The site on this protein-tyrosine phosphatase family protein from Pleionea posed a mixed chemical problem: aromatic and aliphatic side chains lay among charged groups and loops with exposed backbone. Any polar group that a binder covers on such a surface gives up some of its contact with water.

Target sequence: MAKFEDSNITFYYWPVEEGKLIAGSTPVSYESYASKQYIKHLLDMGVRTFISLQEEDEVARKPFAFYHDALQRLAEERGVETTFIRVPVMDGTVFNDASIVHLLDMIDAANKRNQIVYIHCLAGHGRTGTIVGCWLARHGLRGEDALNKITELRSHDPYLREKKCPQKPAQTNKVRSWSEKTSAL

The starting design was a helical minibinder of 93 residues: MSELTKTLKRLAKAVKKLAADTSLDDDNKAVYIRDLHDDLAHALQQLKAAPGDKEARKAMKDVVKLVKKEGIDKKDKFNKAAFEKLFADFEKV

All structures and binding effects described here were computed by a model, not observed in experiments. Each mutant was built on the current lead, the best design up to that point, and compared with it.

The first mutant changed Phe78 to Met in binder helix 4, where the ring had rested against target Pro158, Tyr159 and Glu162. Predicted binding was weaker. Methionine kept Tyr159 and Glu162 but lost Pro158, suggesting that a flexible chain covered this patch less well.

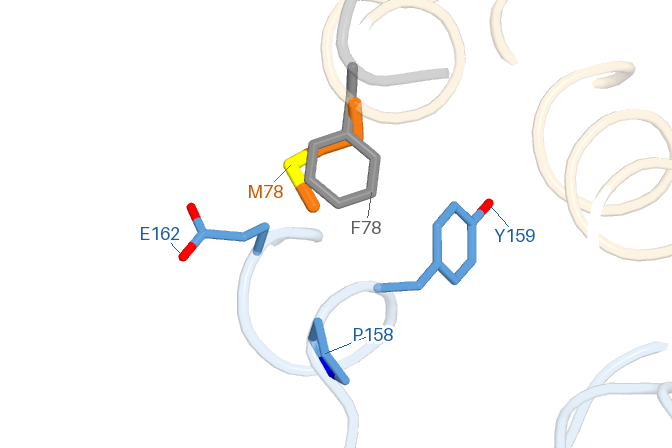
Binder Phe78 to Met near target Pro158, Tyr159 and Glu162, with the old side chain gray, the new one orange and target residues blue. Here and below, any dashes link polar atoms that lie close in one sampled model; only those that persist from model to model count as bonds in the text.

Ala14 to Ile in binder helix 1 came with Asp35 to Asn in helix 2. The alanine had only grazed target Tyr30 and Glu31, and the aspartate had touched target Tyr12. The pair was predicted to improve binding greatly, and this mutant became the current lead. Isoleucine packed against Tyr30 and Glu31, while asparagine shifted to target Thr10. Filling a gap and removing a charge could each have helped, but neither swap was tested alone.

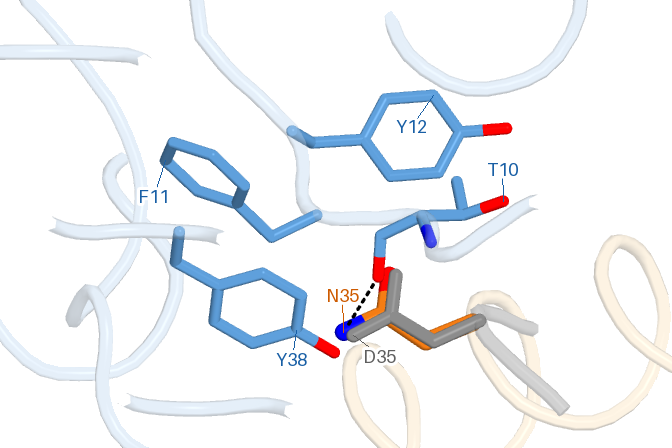
Binder Asp35 to Asn, with target Thr10, Phe11, Tyr12 and Tyr38.

Helix 1 next received Arg10 to Tyr and Lys17 to Ala. The arginine had lain against target Glu31 and Tyr33; the lysine had touched target Tyr30 and hydrogen-bonded to its backbone. The predicted effect was negative. Tyrosine added target Ile9 and Ala34, while alanine lost the backbone bond. That loss, or the removal of positive charge near Glu31, may have outweighed the gains.

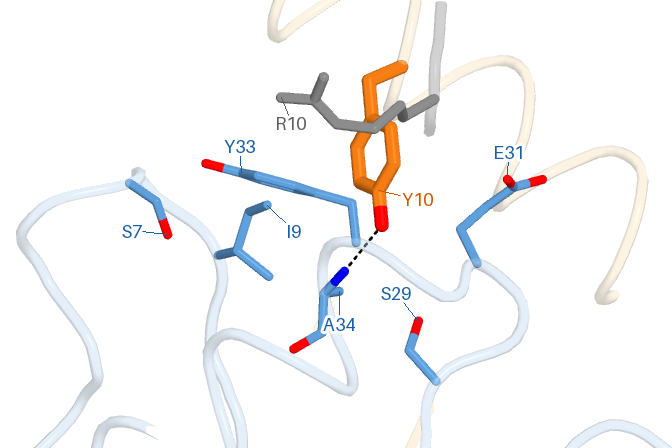
Binder Arg10 to Tyr, with target Ile9, Glu31, Tyr33 and Ala34.

Another mutant combined Asp39 to Glu with Phe78 to Val. From helix 2, the aspartate had contacted target Asn8 and Ile9 and hydrogen-bonded to the backbone and side chain of Thr10; the ring had covered target Tyr159 and Glu162. By the model, this mutant was far less likely to bind. Glutamate merely touched Thr10, and valine reached only Glu162, so both patches probably fitted less well.

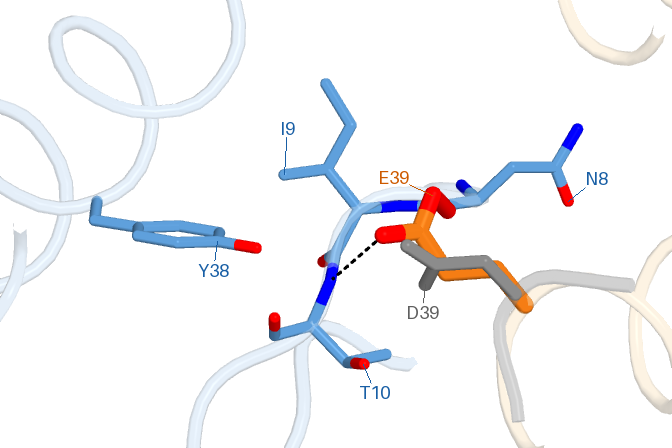
Binder Asp39 to Glu, with target Asn8, Ile9 and Thr10.

Glu3 to Val, at a helix 1 position with no lasting target contact, was paired with Arg34 to Met in helix 2, where arginine had met target Tyr12 and Tyr159. Predicted binding was much weaker. Methionine retained both tyrosines and valine stayed clear of the target, so the contacts did not readily explain the drop.

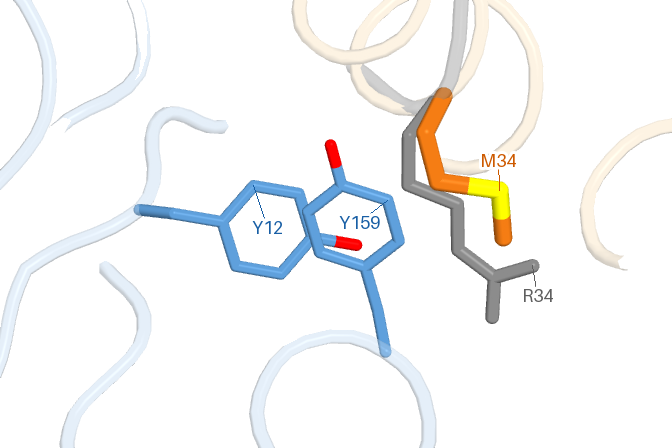
Binder Arg34 to Met beside target Tyr12 and Tyr159.

His42 to Leu in helix 2 accompanied Asp76 to Arg in a binder loop. The histidine had touched target Asn8, and the aspartate had formed a salt bridge with target Lys163. Together the swaps were predicted to be very harmful. Leucine kept Asn8 and added target Glu5, while arginine placed a positive charge near Lys163. Repulsion was a plausible cause, although it was not isolated.

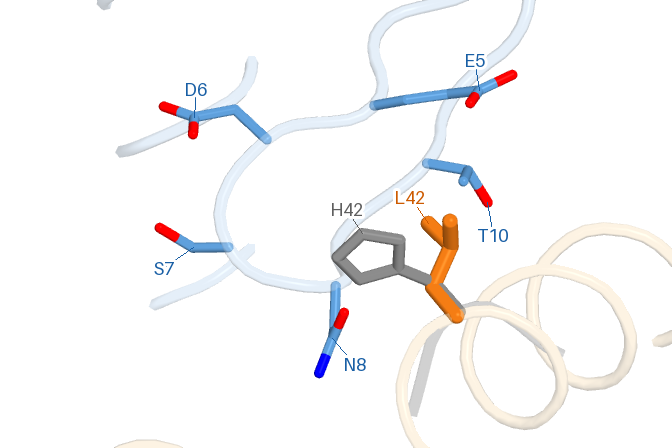
Binder His42 to Leu, with target Glu5, Asn8 and Thr10.

Tyr32 to Phe removed a hydroxyl from binder helix 2. The tyrosine had sat among target Thr26, Tyr30, Phe64 and Leu122, hydrogen-bonded to the backbone of Val28. The predicted effect was positive, making this the current lead. Phenylalanine preserved the packing without that bond, which perhaps had not repaid the cost of taking the hydroxyl out of water. Elsewhere, binder Asp21 gained a salt bridge to target Arg61, binder Val31 a backbone hydrogen bond to target Tyr159, and binder Phe78 contact with target Pro158.

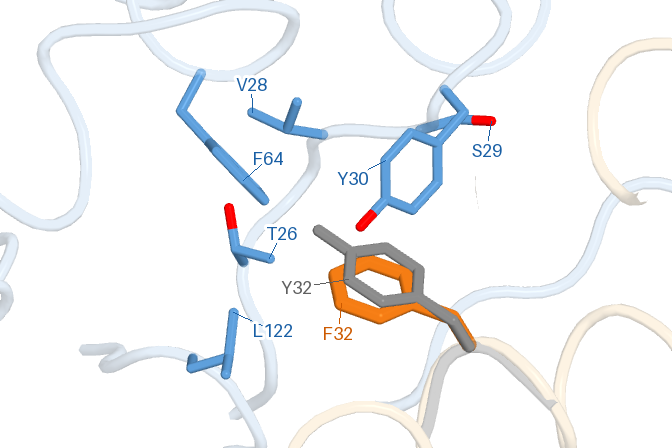
Binder Tyr32 to Phe among target Thr26, Val28, Tyr30, Phe64 and Leu122.

Asp38 to Asn altered a helix 2 residue that had paired with target Lys3, touched Thr10 and hydrogen-bonded to Tyr12. Predicted binding was about the same, and the current lead stayed. Only the Tyr12 bond remained, implying that the salt bridge to Lys3 contributed little.

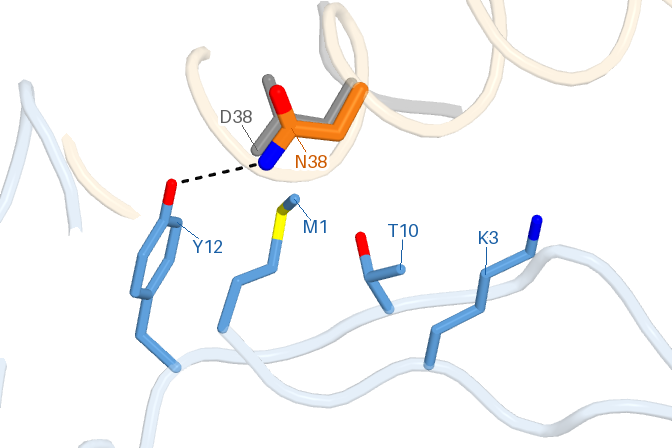
Binder Asp38 to Asn, with target Lys3, Thr10 and Tyr12.

The same Asp38 to Asn swap was then joined by Phe78 to His, replacing the ring on target Pro158, Tyr159 and Glu162. This combination was predicted to impair binding severely. Histidine hydrogen-bonded to Glu162 and touched target Lys163 but left Pro158 and Tyr159, while asparagine only brushed target Thr10. Since the asparagine alone had been tolerated, lost nonpolar packing at binder position 78 was the likelier cause.

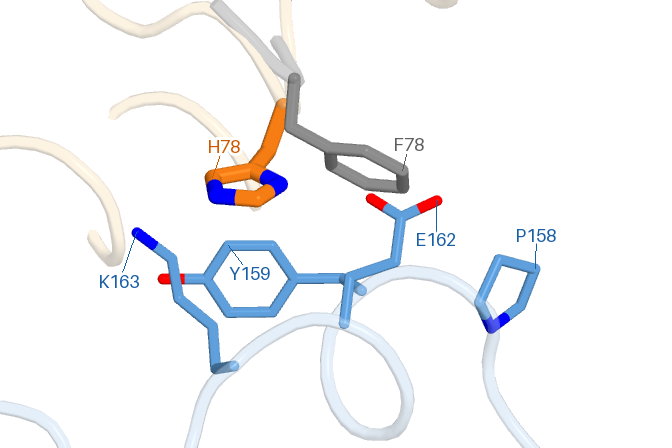
Binder Phe78 to His, with target Pro158, Tyr159, Glu162 and Lys163.

Asn35 to Arg replaced a binder side chain that had touched target Thr10 and bonded to its backbone. The predicted effect was neutral, and the swap was not kept. Arginine additionally reached target Tyr12 and Tyr38, and its hydrogen bonds went to target Ser25 and the backbones of Thr26 and Val28. The cost of confining a long, charged chain may have cancelled these gains.

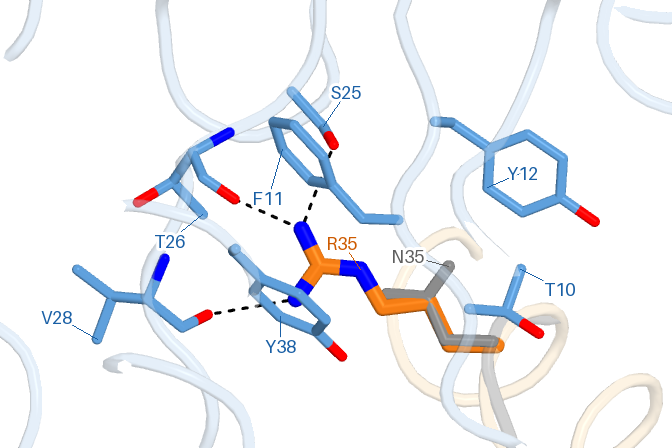
Binder Asn35 to Arg, with target Thr10, Tyr12, Ser25, Thr26, Val28 and Tyr38.

Ala12 to Lys, at a helix 1 position lacking steady target contact, came with Phe32 to Tyr, in the pocket of target Thr26, Tyr30, Phe64 and Leu122. The model rated this mutant less likely to bind. Lysine found no partner, while tyrosine regained the bond to target Val28 and lost Phe64. The result fitted the earlier preference for a ring without a hydroxyl.

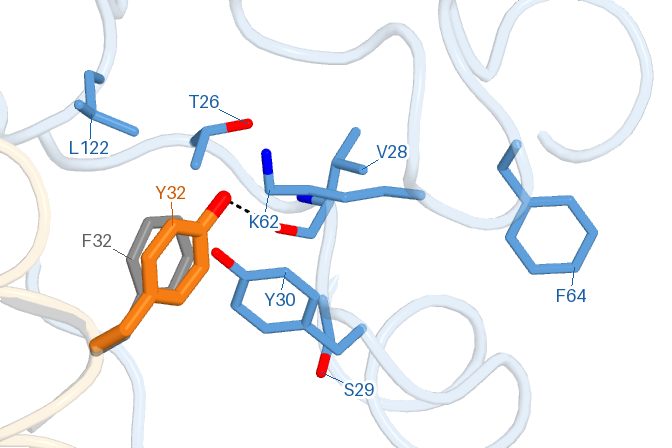
Binder Phe32 to Tyr, with target Val28, Tyr30, Phe64 and Leu122.

Lys17 to Ala was tried alone, removing the binder side chain bonded to the backbone of target Tyr30. It was predicted to be harmless but did not displace the current lead. Alanine still touched Tyr30, so the bond appeared dispensable. This pointed to Arg10 to Tyr as the liability in the earlier pair, although the lead had since changed.

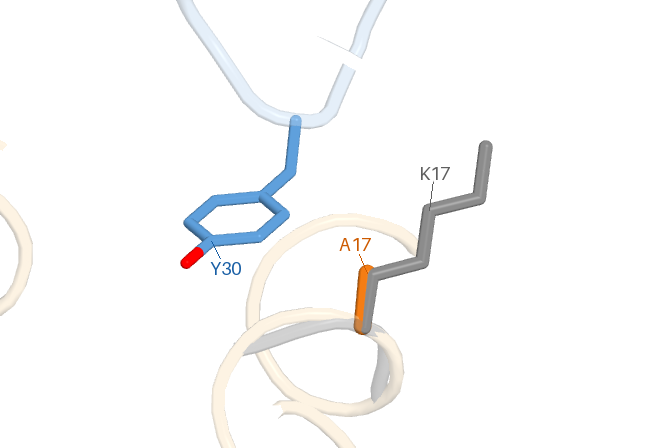
Binder Lys17 to Ala beside target Tyr30.

Phe32 to Tyr was next combined with Asp39 to Asn, changing both the binder's pocket ring and the carboxylate that held target Thr10. The predicted effect was strongly negative. Tyrosine bonded to target Val28 but lost Thr26 and Phe64; asparagine kept the Thr10 hydrogen bonds and added the backbone of target Ile9. The size of the drop hinted that charge mattered at binder position 39, though that swap was not tested alone.

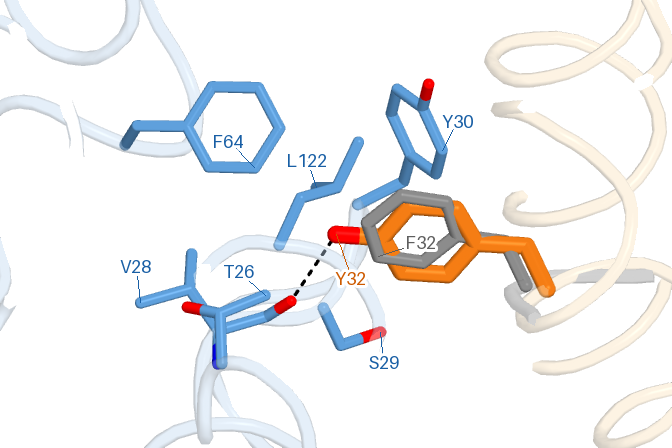
Binder Phe32 to Tyr near target Thr26, Val28, Tyr30 and Phe64.

Another mutant paired Phe32 to Tyr, in the same pocket, with Lys80 to Glu in helix 4, where the lysine had no stable target partner. Predicted binding weakened. Glutamate also made no lasting contact. Tyrosine again bonded to target Val28 and lost Phe64, and both it and binder Asp21 reached target Lys62, apparently without offsetting the hydroxyl's cost.

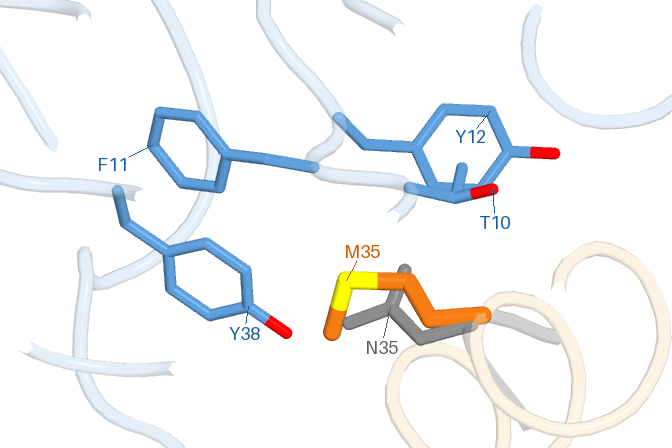
Binder Asn35 to Met, with target Thr10, Phe11, Tyr12 and Tyr38.

That pairing had been preceded by Lys17 to Glu with Asn35 to Met, replacing binder side chains bonded to the backbones of target Tyr30 and Thr10, respectively. Predicted binding was essentially unchanged, and the current lead remained. Both bonds disappeared, but glutamate still touched Tyr30 and methionine lay along target Thr10, Phe11 and Tyr12, suggesting that packing could suffice at these positions.

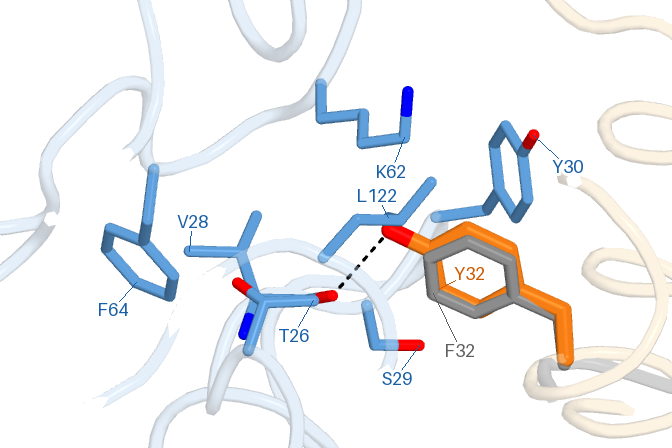
Binder Phe32 to Tyr, with target Val28, Tyr30, Lys62 and Phe64.

Lys17 to Leu again replaced the binder lysine that had lain on target Tyr30 and bonded to its backbone. The predicted effect was negligible, and the swap was not retained. Leucine kept only the packing, further evidence that this position needed neither charge nor a hydrogen bond.

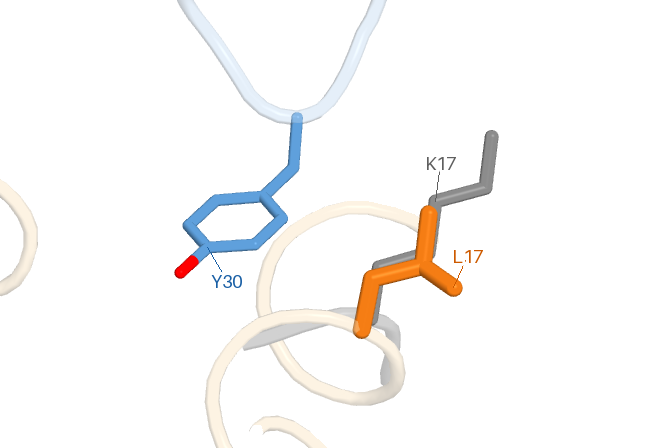
Binder Lys17 to Leu beside target Tyr30.

Val31 to Ile and Asp38 to Ser were made together in helix 2. The valine had contacted target Ala123 and Tyr159, and the aspartate target Lys3, Thr10 and Tyr12. By the model, this mutant was about as likely to bind as the current lead, which stayed. Isoleucine added target Tyr12 and Ser25 but lost the backbone bond to Tyr159, while serine kept Thr10 and Tyr12 without the salt bridge. Gains and losses may have balanced.

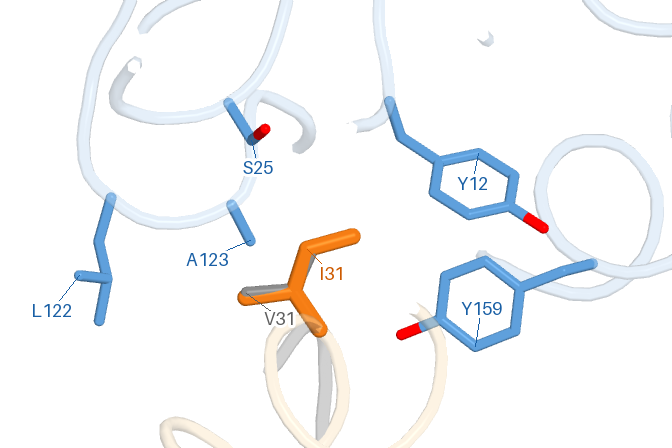
Binder Val31 to Ile, with target Tyr12, Ser25, Ala123 and Tyr159.

The best design overall carried Ala14 to Ile, Tyr32 to Phe and Asp35 to Asn, and its predicted binding was much stronger than that of the start.

Final sequence: MSELTKTLKRLAKIVKKLAADTSLDDDNKAVFIRNLHDDLAHALQQLKAAPGDKEARKAMKDVVKLVKKEGIDKKDKFNKAAFEKLFADFEKV

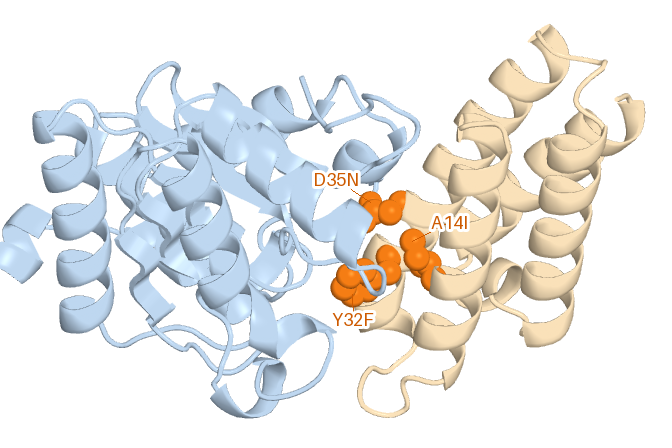
The final complex, with the target pale blue, the binder pale orange and side chains that differ from the start as orange spheres.

The predictions favored a binder with nonpolar rings at two places: Phe32 among target Thr26, Tyr30, Phe64 and Leu122, and Phe78 over target Pro158 and Tyr159. Binder Ile14 against target Glu31 and binder Asn35 at target Thr10 were favored as a pair. On the less certain evidence of combined swaps, the model also preferred keeping binder Asp39 at target Thr10, Arg10 near target Glu31, Arg34 against target Tyr12 and Tyr159, His42 at target Asn8, and Asp76 opposite target Lys163. Binder position 17 tolerated Ala, Glu or Leu, position 35 Arg or Met, and position 38 Asn or Ser. The predictions argued against a hydroxyl on binder residue 32, a smaller, flexible or polar replacement at 78, and probably a positive charge facing target Lys163. Extra hydrogen bonds alone were no reliable route to stronger predicted binding.